# Editing a minibinder against an Oceanospirillales SCP2 domain

The starting design was a helical minibinder of 79 residues, set against an SCP2 domain-containing protein from Oceanospirillales.

Target sequence: MKFRLLLIGLGFLMKRASSNNPAFIKKLEGKDMSFEISSDDGVCRAFRVKDNKVSSSGGQAKDPEFCLRFNTAEEGFKALTAKNAQLAFMKGIQDKTIRVEGNPMSLMWFQGIAGMVVPKKKKKKKKEAA

Starting design: PTLEEAREEAERLFERAVNKAKDKDEESYRELMRMFDKMRRDEREELKGEEEEDRENLLDRVSYQQLLFKTYFERVKAQ

Structure prediction before any mutation:
């Protein structure tokens, strides 16, 4: 449940950012692609990027530029919300619990724009107090 | 070169390496791997004054990118 809601929320945040965040919109320029994020236990969400907009829907993407697959929804949630996402993904790819299919440049691009719409919860404590 | 400039060059080398893999030419791939090794060394040097946790997180980013390109390149080469 958490992983499915995370992906739905990510799609919503990206869609909203495509309307009101110029830096985010710049990252979408020229993109016409789809990608898919799924877990083997039944969560699957398709993302579509076109005309400087991001949309998403349940189910498989048509002709995805990349697919990001996790063994379970819990592992997907933990990896996407990890404090050190790069380390979590490296370990998962090496252990085969995370599988990446397709274009790695597009995956890295996605991880970058996801970081623009999701706060970095751990280190953001510096913003509260001076 | 800055980390961003090095990343852009790595992307260009990656595309060349993928194309050359179809011809069994691995020189561009080896150059790409050396570039990632250099990026990691240069980033470690620039970050010596930072907190250890923050420094390790940034170095993990370079290592992660290298793993992604290596994994993809090996799949293309096997075709």
């Amino acid at each position: 449940m958490k992983f499915r809601l995370l992906l739905i929320g990510l799609g919503f945040l990206m869609k909203r950012a495509s309307s009101n965040n110029p830096a985010f919109i710049k990252k979408l320029e020229g993109k016409d692609m789809s990608f898919e994020i799924s877990s083997d236990d039944g969560v699957c969400r398709a993302f579509r990027v076109k005309d400087n907009k991001v949309s998403s829907s349940g189910g498989q993407a048509k002709d995805p530029e990349f697919c990001l697959r996790f063994n379970t929804a819990e592992e997907g949630f933990k990896a996407l919300t990890a404090k050190n996402a790069q380390l979590a993904f490296m370990k998962g790819i090496q252990d085969k619990t995370i599988r990446v299919e397709g274009n790695p440049m597009s995956l890295m691009w996605f991880q970058g724009i996801a970081g623009m719409v999701v706060p970095k919860k751990k280190k953001k404590k510096k913003k509260e107090a001076a | 070169p800055t980390l961003e400039e090095a990343r852009e060059e790595a992307e260009r080398l990656f595309e060349r390496a993928v194309n050359k893999a179809k011809d069994k030419d691995e020189e561009s791939y080896r150059e790409l791997m050396r570039m990632f090794d250099k990026m990691r060394r240069d980033e470690r040097e620039e970050l010596k004054g930072e907190e250890e946790e923050d420094r390790e997180n940034l170095l993990d980013r370079v290592s992660y990118q290298q793993l992604l390109f290596k994994t993809y390149f090996e799949r293309v080469k096997a075709q």

The binder's third helix made most of the contacts. Its Y64, L67, L68 and F69 covered a largely hydrophobic patch that included the target's F89, M90, I93, P104, M105, L107 and M108, and Y64 also hydrogen bonded to the target's Q111. From the binder's first helix, E11, F14 and E15 rested against target M105.

All structures and effects here came from computation, not from experiment. Each mutant was built on the template, meaning the best design so far, and compared with it.

## N to D at position 57, Y to H at position 64, Y to M at position 72

This mutant scored far below the starting design and could not be placed reliably on the target. Both binder tyrosines had been in the interface, Y64 around target F89 and Y72 against target G102 and P104. Losing their broad rings may have mattered, but the edits were not separated.

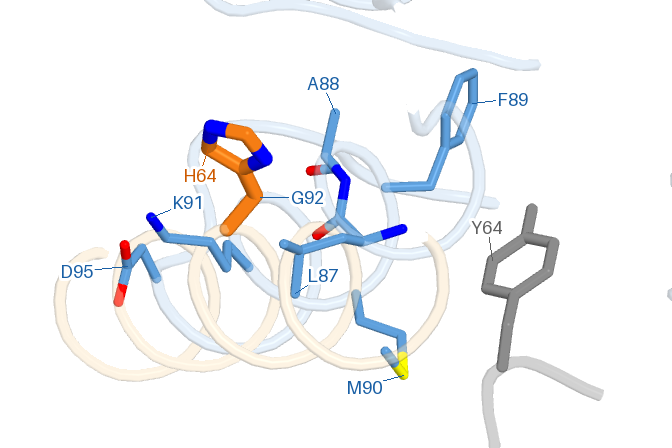
Y to H at position 64, overlaid on the earlier pose near target F89 and M90, with the old side chain gray, the new one orange and target residues blue. Dashes in these pictures mark polar contacts in a single prediction; the description keeps to bonds found in a majority of the models.

## F to I at position 69

This edit brought a large predicted gain and was carried forward. The phenylalanine had touched target P104, M105 and M108, whereas isoleucine made no lasting contact. Instead, binder V18 reached target P104, and binder R61 and Y64 reached target M108, suggesting that the helices had settled differently.

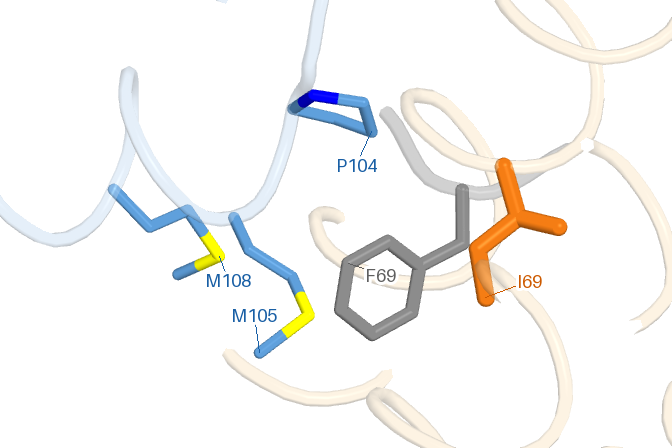
F to I at position 69, with target P104, M105 and M108.

## T to P at position 2, Y to H at position 72

The pair was predicted to be advantageous, and this mutant became the template. Position 2 stayed clear of the target. Binder H72 kept the tyrosine's packing against target P104, though not G102. A smaller polar ring may suit this edge of the patch, but neither edit was tried alone.

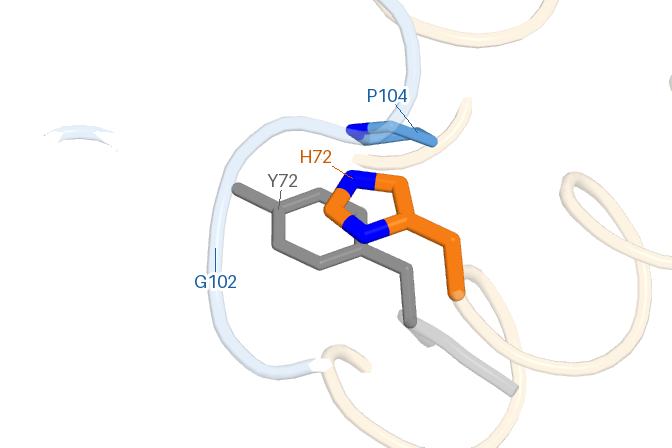
Y to H at position 72, with target G102 and P104.

## R to A at position 61

Alanine here was expected to hurt and was not kept. Binder R61 had lain against target M108, while alanine only grazed target Q86. The long hydrocarbon stem of arginine probably supplied packing that a methyl group could not.

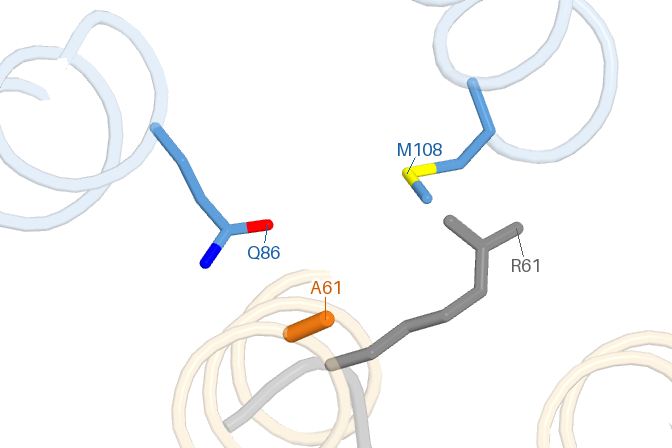
R to A at position 61, with target Q86 and M108.

## V to W at position 18, R to A at position 61, H to F at position 72

Together these gave a large predicted loss. Binder W18 added target N103 to the valine's contacts with P104 and M105, but A61 again fell short of target M108, and F72 had no stable partner. The backbone hydrogen bond between binder D60 and target Q86 also disappeared.

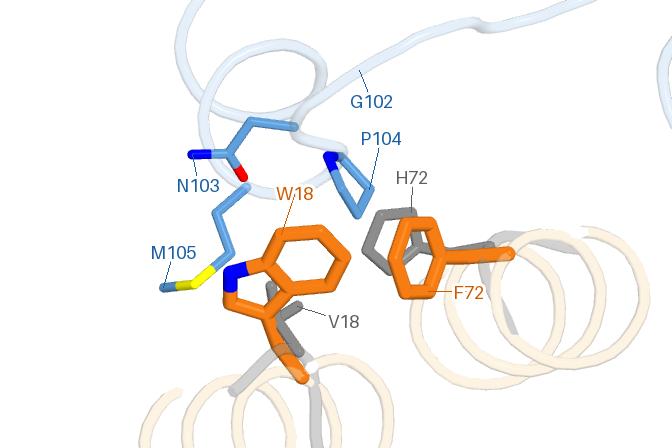
V to W at position 18 and H to F at position 72, with target N103, P104 and M105.

## R to Q at position 61, L to V at position 68

The mutant scored well below the template. Binder L68 had spanned target P104, L107 and M108, but the shorter valine reached only L107. Binder Q61 also left target M108, so both edits plausibly thinned the packing around that methionine.

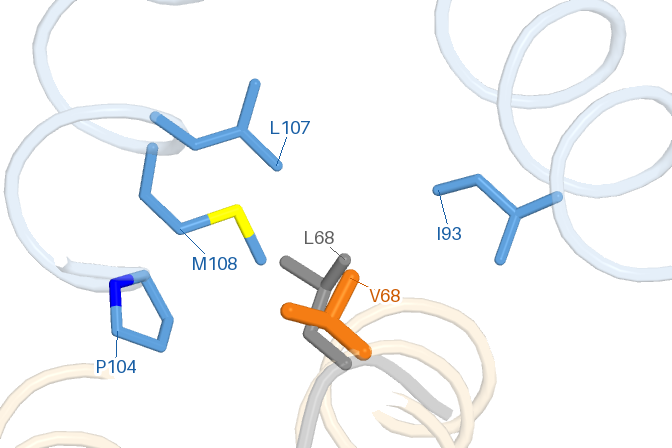
L to V at position 68, with target P104, L107 and M108.

## E to Q at position 15, V to R at position 18, R to Q at position 61

These edits were predicted to destabilize the complex strongly. Binder Q15 let go of target M105, R18 lost target P104, and Q61 traded target M108 for Q86. Binder F14 slipped off target P104 too, and new contacts with M105 from the third helix apparently did not compensate.

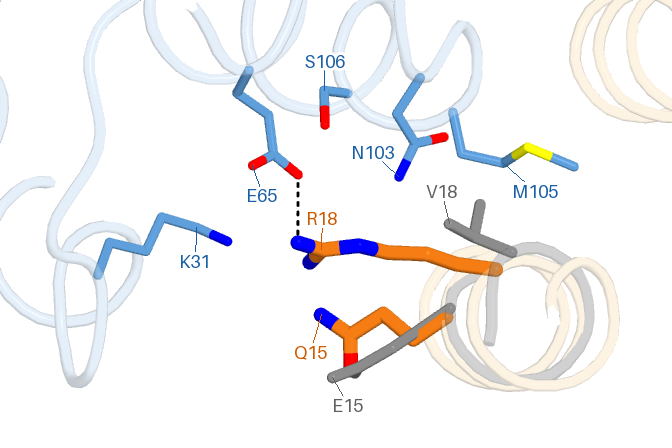
V to R at position 18 and E to Q at position 15, with the old binder overlaid on the new pose near target N103, M105 and S106.

## Y to W at position 64, H to P at position 72

A heavy predicted loss followed, with no dependable pose. In the template, binder Y64 sat among target Q86, F89, M90, I93, M108 and Q111, where tryptophan may be too bulky. Proline at position 72 could equally have disrupted the third helix, since it cannot donate a backbone hydrogen bond.

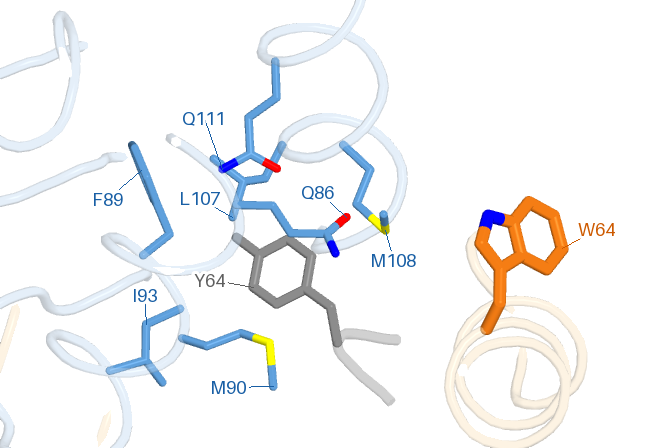
Y to W at position 64, overlaid on the earlier pose near target F89, M90 and Q111.

## F to P at position 14, L to V at position 67, R to M at position 75

This combination was predicted to be very damaging, and its placement was uncertain. Binder F14 had covered target P104, M105 and M108, L67 had met target M90, I93 and Q94, and R75 had touched target E101. Smaller side chains, proline in a helix and a lost charge could each have contributed.

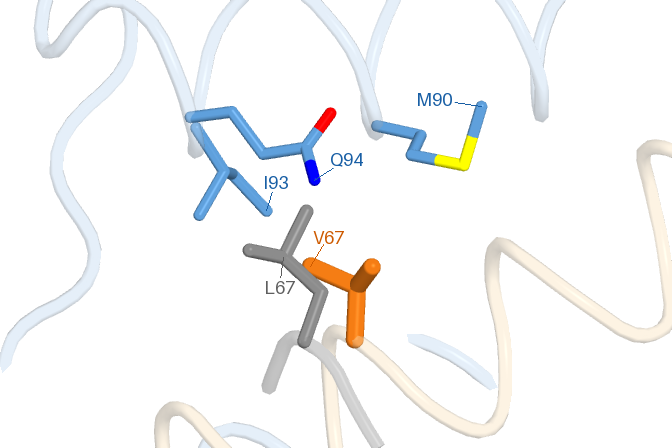
L to V at position 67, with target M90, I93 and Q94.

## E to M at position 53, S to W at position 63, R to I at position 75

The mutant fell far below the template and yielded no trustworthy pose. Binder E53 had been outside the interface, and S63 had just brushed target M90. Tryptophan may have crowded that spot, while isoleucine removed a positive charge beside the target's acidic E101.

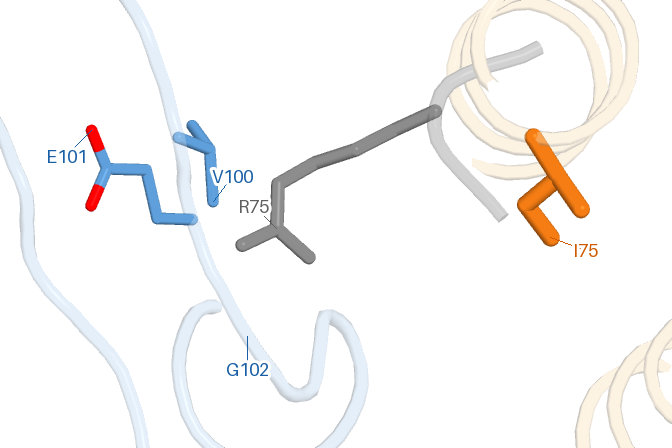
R to I at position 75, overlaid on the earlier pose near target V100, E101 and G102.

## V to I at position 18, S to V at position 63, Y to F at position 64

Though modest chemically, these edits were expected to hurt badly. Binder I18 kept the valine's contacts, and V63 packed against target M90. Binder F64 stayed in place but lacked the hydroxyl to bond with target Q111, a possible cause. Binder D60 and R75 also lost their links to target Q86 and E101.

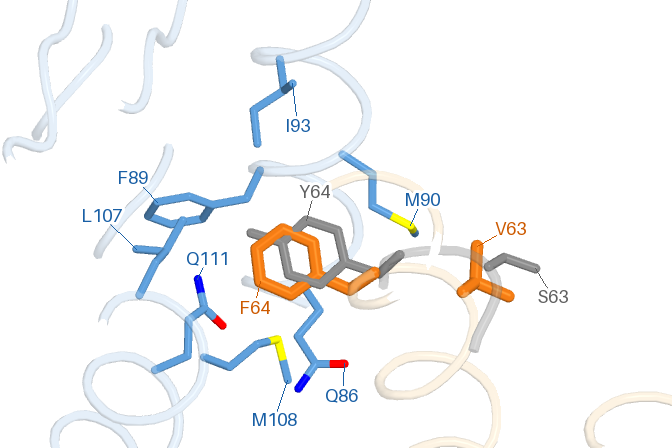
Y to F at position 64 and S to V at position 63, with target F89, M90 and Q111.

## R to K at position 61

Lysine was predicted to be tolerated, scoring about level with the template, which was retained. It lay against target M108 as arginine had. Since alanine and glutamine had both missed that contact, the position appeared to favor a long, positively charged side chain.

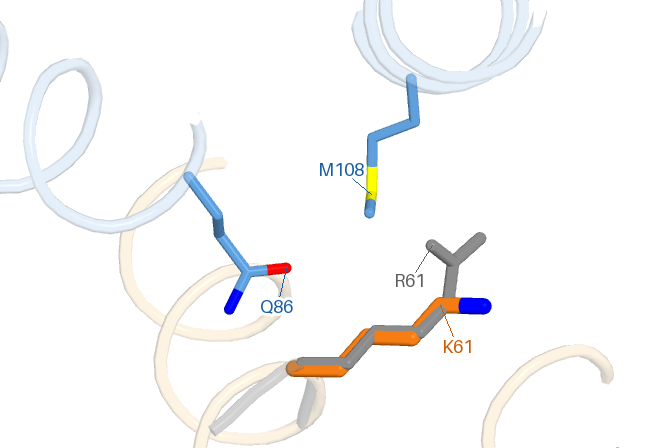
R to K at position 61, with target Q86 and M108.

## F to V at position 14, L to Y at position 68

The predicted loss was large, and no convincing pose emerged. Binder F14 and L68 had both pressed on target P104 and M108. Valine may have left a gap there, or tyrosine may have overfilled the leucine's space.

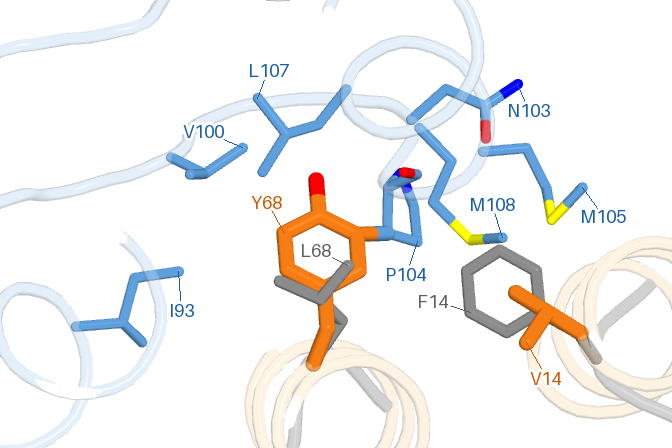
L to Y at position 68 and F to V at position 14, with target P104, M105, L107 and M108.

## Q to M at position 65, L to M at position 67

The methionines made little predicted difference and were not adopted. Binder M65 still met target M108, and M67 still met target M90, I93 and Q94, although binder Y64 lost target I93. Flexible side chains of similar length seemed able to fill both places.

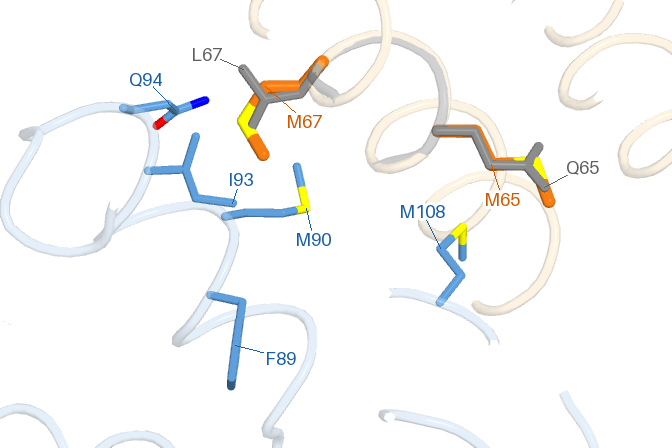
L to M at position 67 and Q to M at position 65, with target M90, I93, Q94 and M108.

## E to A at position 9, D to N at position 60, I to F at position 69

This mutant scored above the template and replaced it. Binder N60 kept the backbone hydrogen bond to target Q86, and positions 9 and 69 had no persistent target contact before or after, so the contacts did not explain the gain. The return of F69 showed that the earlier benefit of isoleucine was no general rule against phenylalanine.

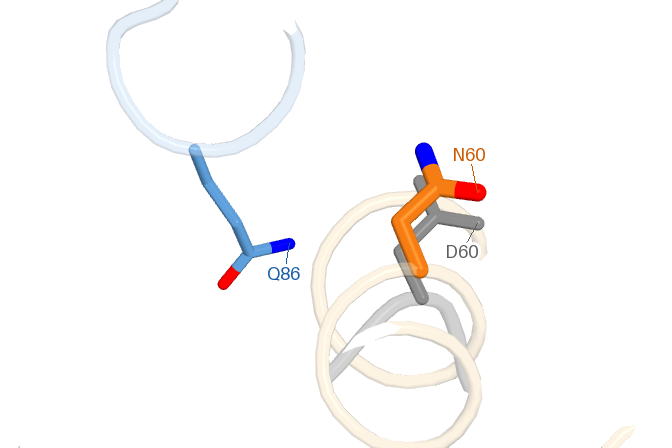
D to N at position 60, with target Q86.

## F to Y at position 14, E to S at position 51, N to I at position 57

These edits were predicted to be strongly destabilizing. Positions 51 and 57 stayed off the target. Binder Y14 swapped packing on target P104 for a hydrogen bond to its backbone, while binder L68 lost P104 and Y64 lost target I93. The added hydroxyl may have disturbed the hydrophobic fit.

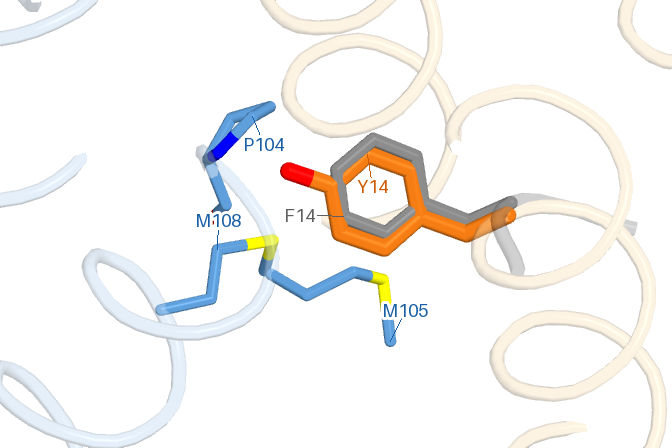
F to Y at position 14, with target P104, M105 and M108.

## Y to L at position 64

Leucine gave a predicted loss and was dropped. It still touched target Q86, F89, M90 and M108, but gave up I93 and the hydrogen bond to Q111. With this edit isolated, the result suggested that tyrosine's reach and hydroxyl were worth more than hydrophobicity alone.

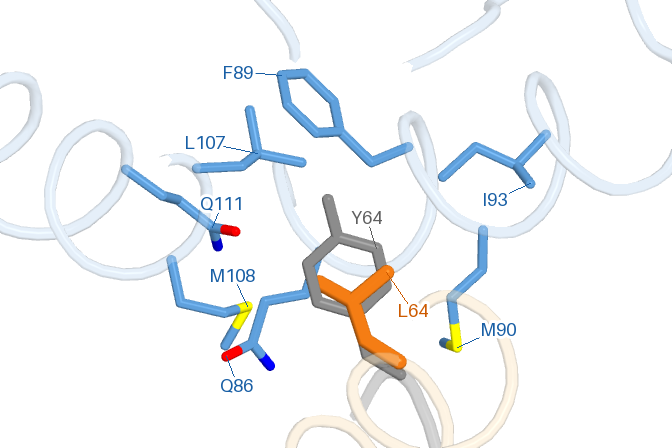
Y to L at position 64, with target F89, M90, I93 and Q111.

## F to H at position 14, S to R at position 63

The pair scored far below the template, leaving the pose unresolved. Histidine put a polar ring where binder F14 had covered target P104, M105 and M108, and arginine added bulk and charge near target M90. Either could have been responsible.

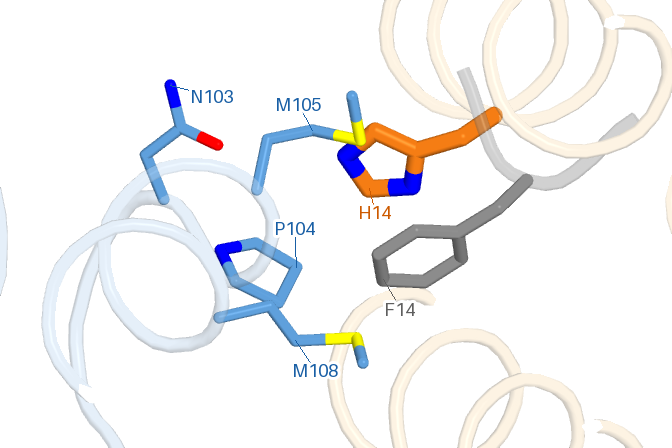
F to H at position 14, overlaid on the earlier pose near target P104, M105 and M108.

## F to I at position 14

On its own, this edit was predicted to be severely damaging, and the binder found no reliable position. Isoleucine is hydrophobic too, so the flat ring of binder F14 probably mattered for its shape against target P104, M105 and M108.

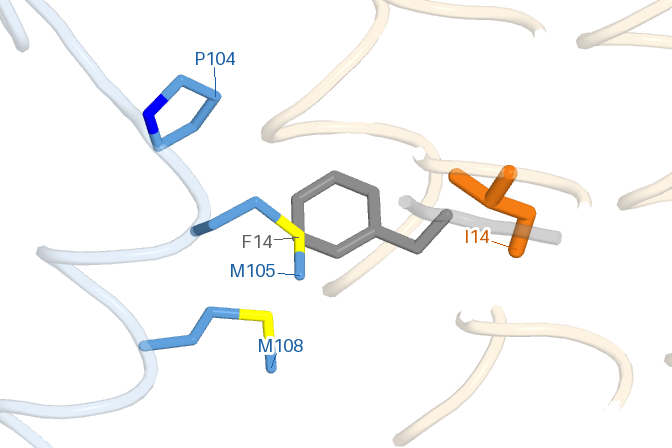
F to I at position 14, overlaid on the earlier pose near target P104, M105 and M108.

## The resulting design

The best design was the mutant that introduced A9 and N60 and restored F69, keeping P2 and H72 from earlier. It scored far above the start and had a confidently predicted interface, in which binder H72 also hydrogen bonded to the backbone of target G102.

Final design: PPLEEAREAAERLFERAVNKAKDKDEESYRELMRMFDKMRRDEREELKGEEEEDRENLLNRVSYQQLLFKTHFERVKAQ

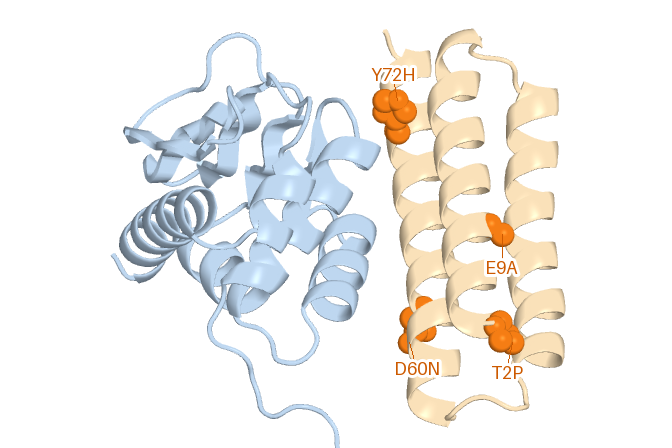
The whole final complex, with the target pale blue, the binder pale orange and side chains that differ from the start as orange spheres.

## What this target wants from a binder

The predictions favored close hydrophobic packing anchored by binder F14 and Y64. Position 14 did best with phenylalanine over target P104, M105 and M108, and position 64 with tyrosine lying against target F89 and M90 and bonding to Q111. Even single hydrophobic replacements at these sites scored lower.

Around those anchors, the favored binder residues were leucine at 68, leucine or methionine at 67, glutamine or methionine at 65, and arginine or lysine at 61 to reach target M108. Binder E15, V18, N60, H72 and R75 lined the rim, though edits there were only tried in combination. On similarly indirect evidence, the predictions argued against proline within the contacting helices, larger residues at 63, a shorter or bulkier side chain at 68, and removing the positive charge at 75.